# Substitutions in a nanobody against a Streptomyces TetR family protein

The target was a TetR family transcriptional regulator C-terminal domain-containing protein from an unclassified Streptomyces.

Target sequence: MFYGTLDAEAPDPLRLFQLMVDHAEFNVTQPGLAQMYALLAAEACNEEHPAHAYFRDRYDRVVGFIERCLRHGVANGALRQGIDCNAVAREILAVSDGFQLQWGLSGGHWDMPGALRGYLDRLARTLTTDGRGLAVDS

Starting nanobody, numbered sequentially along the chain: QVQLQESGGGLVQAGGSLRLSCAASGSIERFVLIGWYRQAPGKQRELVAVIKPRKINYADSVKGRFTISRDNAKNTVYLQMDSLRPEDTAVYYCNAFRFLDDVLDYWGQGTQVTVSS

Computed backbone of the complex, before any changes:
């Protein structure tokens, strides 16, 4: 369960996108932890790895949360109908993970949070019913 | 499971002050952000103040009157509200977001602030 409260609803998708950018900003202040998670997740793809089930379940939970936020936006009219919310959720996480990897390989010399914001802004403009993207300041 | 508990709300006359507290059941240093929203009757929930990784954001309507701060040792975030106005009347919610082993967007139960003229 994603909220830790009884009445938690999935956040609106644009709020979620902004939270993911904030998370990227957080990760650049804690490079060791973010890099450790990326490394362990890659190793855990081996089904015999002792952390395989943990990372599989974690990815399922994270994808499920993003997907639910997208479905909430479709249901309330903020996002267009006909979106494959599972596929979009997987894409978002894949881009975020890939950007985290590239940032680590750069030695921290790349504006990864800015790049992620640009990607999510472009994605939002394709998903929203009114064509809007992320707010410039949030 | 992290829980957020707000306190410090109440009735106060315009021009007065209140200090809200948000106590977390776990370490707040691991949160991506933590802050305060409010919701007045018939209105949408709106941001009041939030501590982000590299900045603090305030709503324009409270800037200069409200101050957010945190005490990591007590796992508590505070909202000092000065020069209160009747339009500050709302339920104030603590919010925290974490993305590590799970994606967790925590909300407290809310505390009522009522500012009388």
């Amino acid at each position: 369960m994603f909220y830790g409260t009884l009445d938690a609803e999935a956040p609106d998708p644009l709020r979620l996108f902004q939270l993911m950018v904030d998370h990227a900003e957080f990760n650049v202040t804690q490079p060791g932890l973010a890099q450790m998670y990326a490394l362990l997740a890659a190793e855990a793809c081996n089904e015999e790895h002792p952390a395989h089930a943990y990372f599989r379940d974690r990815y399922d939970r994270v994808v499920g949360f993003i997907e639910r936020c997208l479905r909430h936006g479709v249901a309330n009219g903020a996002l267009r109908q006909g979106i494959d919310c599972n596929a979009v959720a997987r894409e978002i996480l894949a881009v975020s993970d890939g950007f985290q990897l590239q940032w680590g390989l750069s030695g921290g010399h790349w504006d990864m949070p800015g790049a992620l914001r640009g990607y999510l802004d472009r994605l939002a403009r394709t998903l929203t019913t009114d064509g809007r993207g992320l707010a410039v300041d949030s | 499971q992290v829980q957020l508990q707000e306190s410090g709300g109440g009735l106060v006359q315009a021009g007065g002050s209140l200090r809200l507290s948000c106590a977390a059941s776990g370490s707040i240093e691991r949160f991506v952000l933590i802050g305060w929203y409010r919701q007045a009757p018939g209105k949408q929930r709106e941001l009041v103040a939030v501590i982000k990784p590299r900045k603090i954001n305030y709503a324009d309507s409270v800037k200069g009157r409200f101050t957010i701060s945190r005490d990591n040792a007590k796992n508590t975030v505070y909202l000092q509200m000065d020069s209160l106005r009747p339009e500050d009347t709302a339920v104030y919610y603590c919010n925290a977001f974490r993305f590590l082993d799970d994606v967790l967007d925590y909300w407290g139960q809310g505390t009522q602030v009522t500012v009388s003229s």

All structures and effects on binding described here were computed, and none was measured in an experiment.

## Round 1: D101E/V103L/Y106W

In the binder's CDR3, the D101 backbone hydrogen-bonded to target R61, V103 packed against target V62 and F65, and Y106 had no stable contact. The predicted outcome of D101E/V103L/Y106W was a decline in binding, so the starting design stayed.

E101 only grazed target Y37 and R61, L103 kept just F65, and W106 found no partner. Binder F99 also lost its backbone hydrogen bond to target H23. The larger side chains may have unsettled the loop.

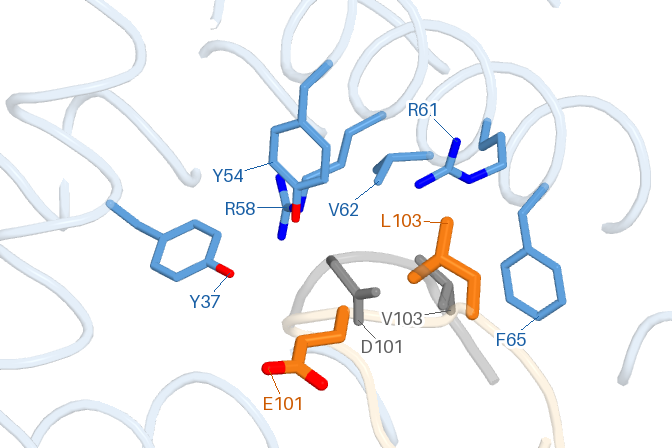
V103L and D101E near target R58, R61, V62 and F65, with old side chains gray, new ones orange and target residues blue. The close-ups each come from a single predicted structure, whose polar contacts are dashed; the text goes by what most predictions agree on, which may be fewer bonds.

## Round 2: F97Y

Binder F97, in CDR3, rested against target L19. With the starting design as the baseline, F97Y lowered predicted affinity and was dropped.

Y97 still touched L19, but the binder shifted. Despite some new contacts, the hydrogen bonds from binder N95 to target R15 and binder F99 to target H23 disappeared. The added hydroxyl probably could not fit this largely nonpolar site without displacing the loop.

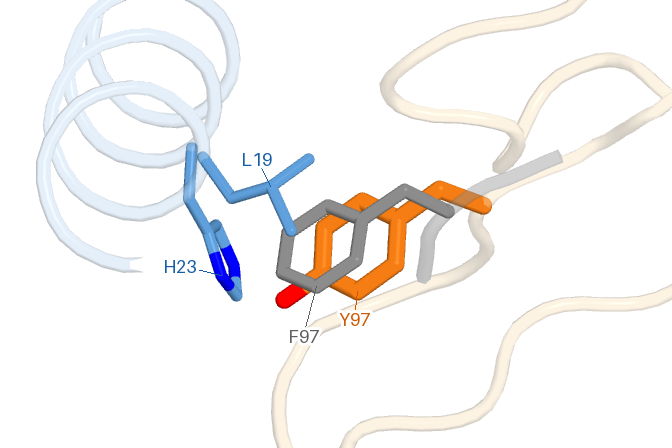
F97Y with target L19 and H23.

## Round 3: R30G/F99W

R30 in CDR1 brushed target F26, while F99 in CDR3 packed against target H23 and V62 and hydrogen-bonded to H23 through its backbone. R30G/F99W left the binder's predicted hold about as it was, and the starting design remained.

G30 stayed peripheral. W99 preserved the old contacts and reached target M20, suggesting room for a larger ring.

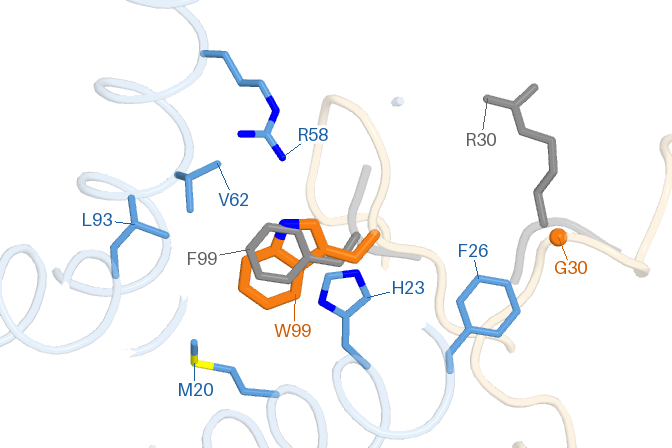
F99W and R30G with target M20, H23, F26 and V62.

## Round 4: F97Y/D102N/L104I

In CDR3, F97 touched target L19, D102 formed a salt bridge with target R61, and L104 skimmed target M1 and F2. Relative to the starting design, F97Y/D102N/L104I made a poorer predicted binder and was discarded.

Y97 now hydrogen-bonded to target H23 and I104 met target Y3, but neutral N102 gave up the salt bridge. The binder moved and lost the same hydrogen bonds as in round 2, so the tyrosine was a plausible contributor.

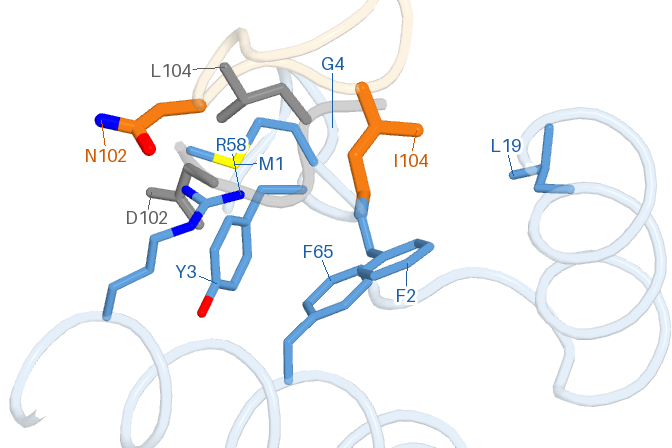
D102N and L104I with target M1, F2, Y3 and R58.

## Round 5: F99W/L100S/V103I

Binder F99 lay against target H23 and V62, and V103 against target V62 and F65. L100 packed on target Y37 and made a backbone hydrogen bond to target R58. With F99W/L100S/V103I, the modelled interaction was reinforced, and this became the best design so far.

W99 added target M20 and L93, S100 kept only the backbone bond, and I103 touched F65. Binder D101 traded its backbone bond to target R61 for one to R58 and gained hydrogen bonds to target Y37 and Y54. The smaller serine may have let D101 settle there, though no substitution was isolated.

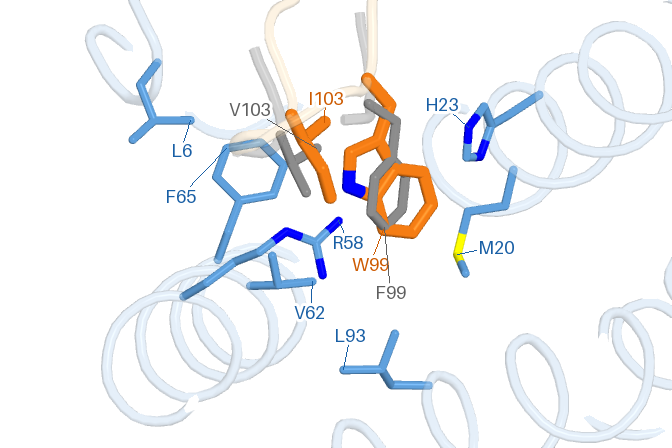
F99W and V103I with target M20, H23, V62, F65 and L93.

## Round 6: S100W/D101W

Binder S100 and D101 both made backbone hydrogen bonds to target R58, and D101 also bonded to target Y37 and Y54. Carrying S100W/D101W, the binder was expected to lose much affinity, and the pair was rejected.

W100 packed against target L33, A34 and Y37, and W101 against target Y37, Y54 and F55. However, the aspartate's side-chain hydrogen bonds vanished, and binder W99 left target L93. Extra nonpolar contact apparently could not replace a carboxylate beside tyrosines and arginines.

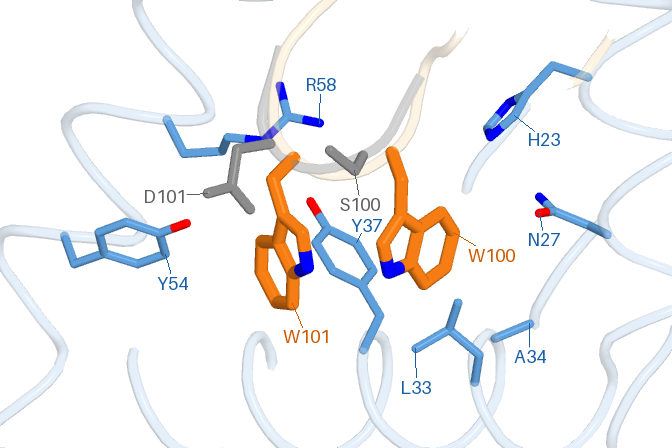
D101W and S100W with target L33, A34, Y37, Y54 and R58.

## Round 7: V32A/I103V/Y106R

V32 in CDR1 packed against target D22, H23 and F26. In CDR3, I103 touched target F65 and Y106 grazed target G4. V32A/I103V/Y106R brought a decline in predicted binding, so the round 5 design stood.

A32 retained only F26, V103 kept F65, and R106 hardly reached the target. Alanine was probably too small to fill the valine's place, although the other substitutions may have shared the cost.

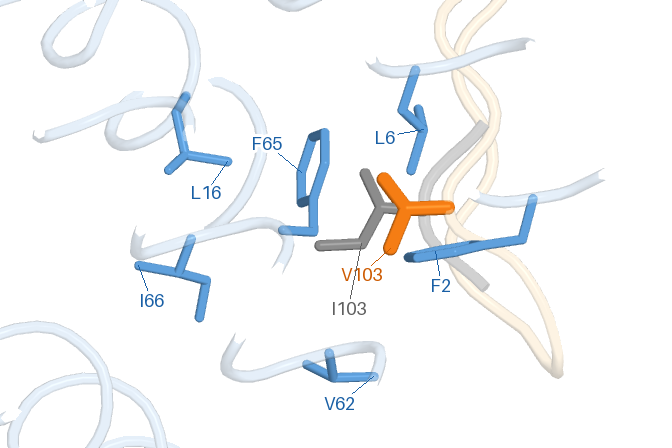
I103V with target V62, F65 and I66.

## Round 8: L104G

L104 in CDR3 had no stable target contact. Against the best design so far, L104G raised predicted affinity and was carried forward.

G104 made no stable contact either, but the binder repositioned and its D105 gained packing with target P11. Glycine allows backbone angles that other residues disfavor, which may have helped the loop seat itself.

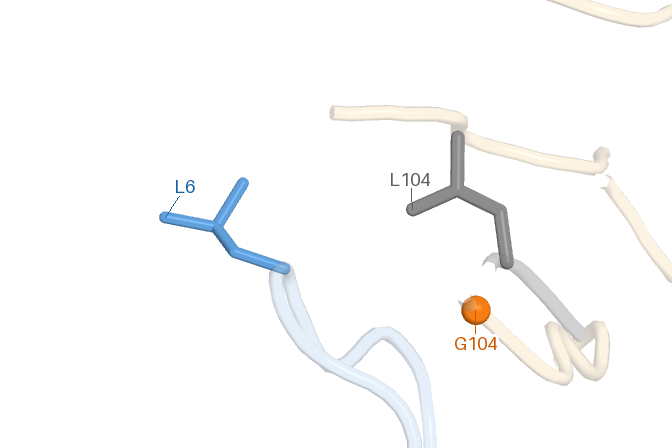
L104G with target L6.

## Round 9: F31N/F97L

F31 in CDR1 lightly touched target F26, and F97 in CDR3 packed against target L19. F31N/F97L left the predicted hold far looser and was not kept.

The complex could not be modelled with confidence, so no new contacts could be assigned. Either lost ring might have been supporting its loop.

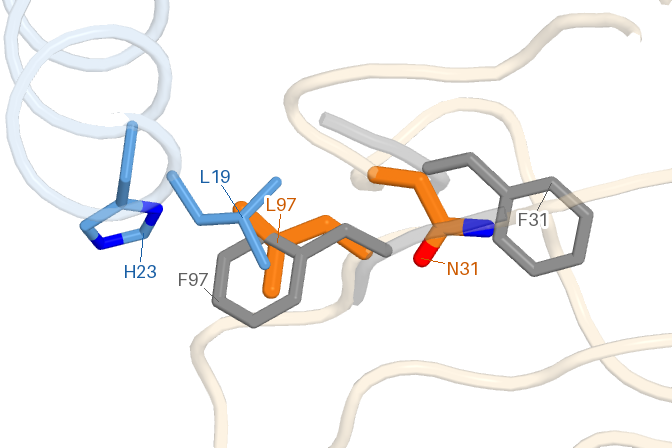
F97L and F31N with target L19 and H23.

## Round 10: N95L

N95, at the base of CDR3, hydrogen-bonded to target R15. Relative to the best design so far, N95L made a much poorer predicted binder and was dropped.

L95 had no lasting contact, and the binder shifted, also breaking the hydrogen bond from its framework Y37 to target R15. Leucine is close to asparagine in size but cannot accept a hydrogen bond, so the arginine probably needed a polar partner here.

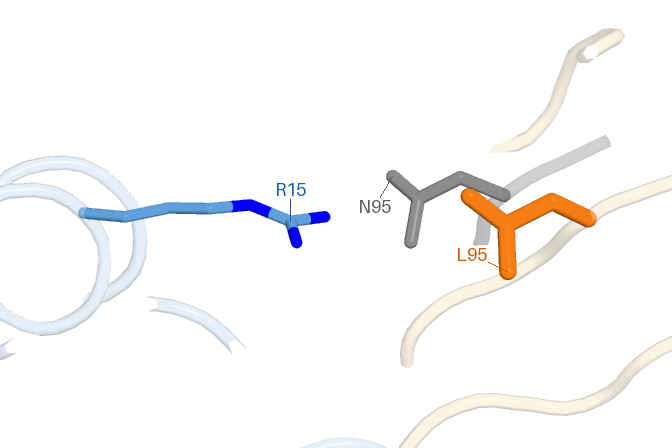
N95L with target R15.

## Round 11: E29D/R98V

E29 in CDR1 grazed target F26, and R98 in CDR3 had no stable contact. E29D/R98V strengthened the modelled interaction, giving a new best design so far.

Neither new residue engaged the target any further. Instead, binder D101 gained packing with target Y54, and framework Q109 with target F2. The effect seemed indirect, and the contacts did not reveal which substitution mattered.

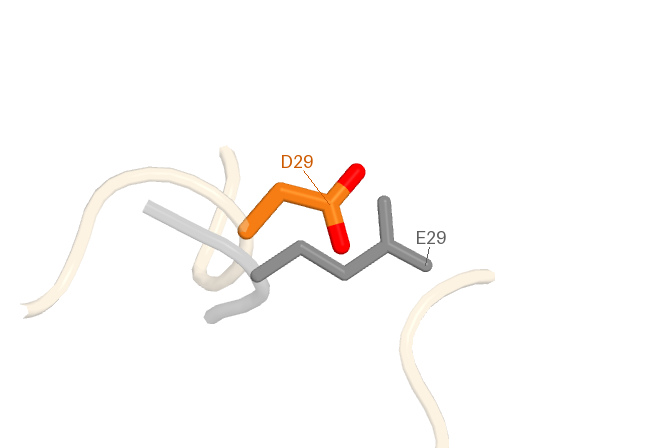
E29D, with no target residue close enough to be drawn.

## Round 12: F31I/P53R/W99Y

Binder F31 brushed target F26, P53 in CDR2 packed against target E25 and F26, and W99 lay against target M20, H23 and V62. With F31I/P53R/W99Y, affinity was expected to fall steeply, and the round 11 design stayed.

No reliable binding arrangement emerged. As in round 9, F31 had been replaced, hinting at a structural role, but all three loops had changed at once.

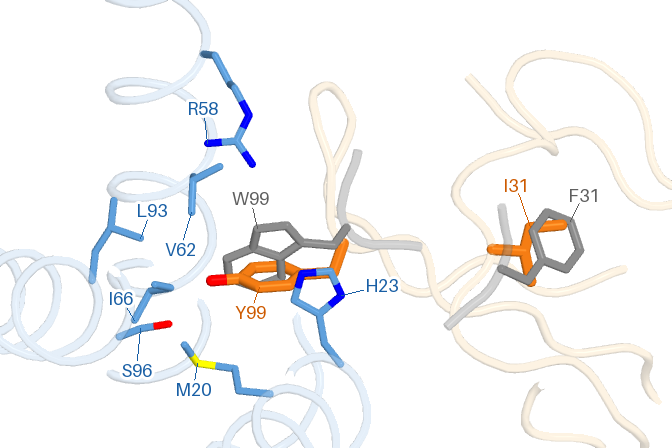
W99Y and F31I with target M20, H23, V62 and L93.

## Round 13: R54Y/N95Y

R54 in CDR2 formed a salt bridge with target E25 and packed against target V28 and T29, while binder N95 hydrogen-bonded to target R15. The predicted outcome of R54Y/N95Y was a large decline, and the pair was discarded.

Y54 kept only T29, and Y95 merely skimmed target R15 and L19. The binder moved, breaking the salt bridges from its D101 to target R61 and its D105 to target R15. Removing polar anchors at two separate sites probably explained the loss.

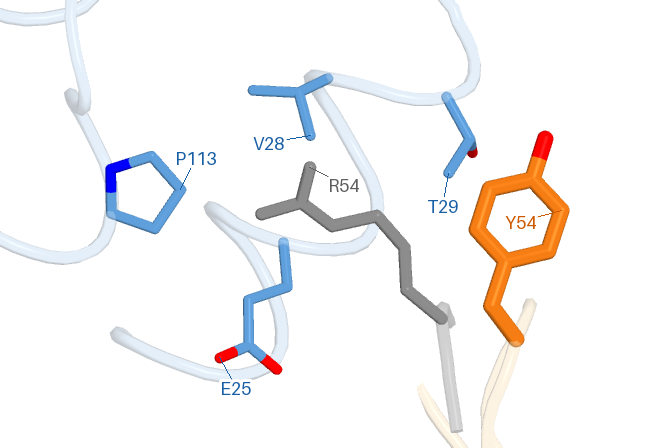
R54Y with target E25, V28 and T29.

## Round 14: F97L/G104S

Binder F97 now packed against target L19 and F65, and G104 grazed F65. From that baseline, F97L/G104S sharply lowered predicted affinity and was rejected.

L97 reached only L19, and S104 had no stable contact. The binder shifted, and its Y37 lost the bond to target R15. Leucine may have been too short to span the site, and serine may have restricted the loop.

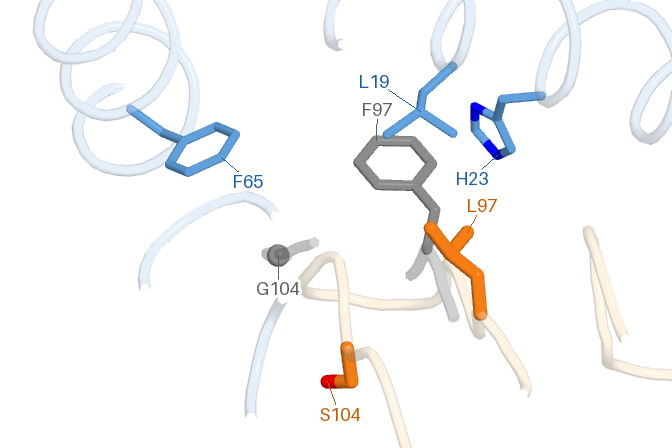
F97L and G104S with target L19, H23 and F65.

## Round 15: P53R/D101N/I103L

Binder P53 packed against target E25 and F26, and I103 against target V62 and F65. D101 hydrogen-bonded to target Y54 and formed salt bridges with target R58 and R61. P53R/D101N/I103L left the predicted hold looser and was not adopted.

R53 gained a hydrogen bond to target T29, but neighboring R54 lost its salt bridge to target E25. L103 kept both contacts, whereas N101 retained only the bond to Y54. The missing charge pairs likely outweighed the gains.

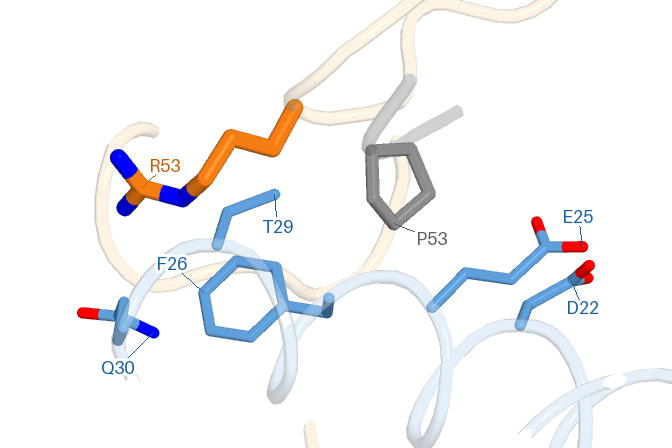
P53R with target E25, F26, T29 and Q30.

## Round 16: Y106D

Y106, at the end of CDR3, had no stable target contact. Relative to the best design so far, Y106D made a far poorer predicted binder and was dropped.

D106 also found no partner, yet the binder shifted, losing contacts that included the bond from its Y37 to target R15. Direct contacts did not explain this, though the tyrosine may have helped shape CDR3.

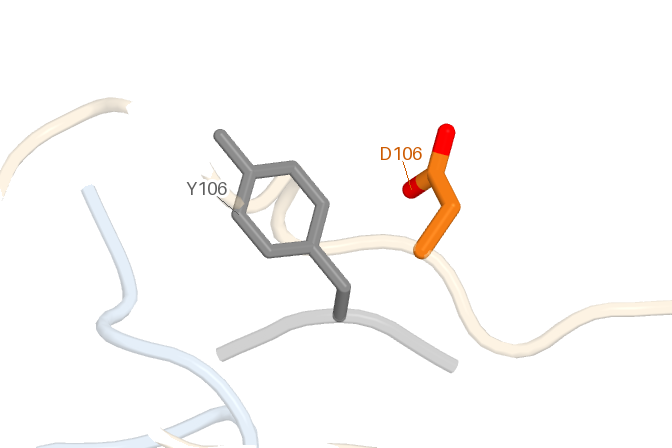
Y106D, with the old binder overlaid on the new pose and no target residue close enough to be drawn.

## The final design and what the target wants

The best design overall came from round 11 and carried E29D/R98V/F99W/L100S/V103I/L104G. Its interface was modelled with confidence, and it was predicted to bind far better than the start.

Final sequence: QVQLQESGGGLVQAGGSLRLSCAASGSIDRFVLIGWYRQAPGKQRELVAVIKPRKINYADSVKGRFTISRDNAKNTVYLQMDSLRPEDTAVYYCNAFVWSDDIGDYWGQGTQVTVSS

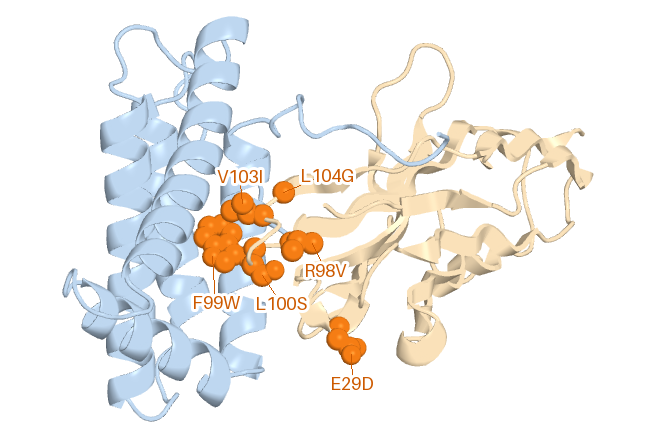
The whole final complex, with the target pale blue, the binder pale orange and side chains that differ from the start as orange spheres.

The predictions favored a nonpolar center flanked by polar anchors. At the center, binder F97 spanned target L19 and F65, W99 covered target M20, H23 and V62, and I103 met target V62 and F65. Binder V32, L33 and P53 extended the packing along the target helix from L19 to F26.

Around it, the predictions favored complementary charges and hydrogen bonds. Target R15 was held by binder Y37, N95 and D105, and target R58 and R61 by the carboxylate of binder D101. Target D22 and E25 paired with binder K52 and R54. Glycine was preferred to leucine at binder position 104, and serine at 100 came with an improved combination.

The clearest changes to avoid, each modelled alone, were a hydroxyl on the ring at binder position 97, leucine at 95 and aspartate at 106. Combined substitutions also argued, less directly, against removing the charges at binder positions 54 and 101, shrinking V32 or F97, replacing F31, or putting bulky rings at 100 and 101.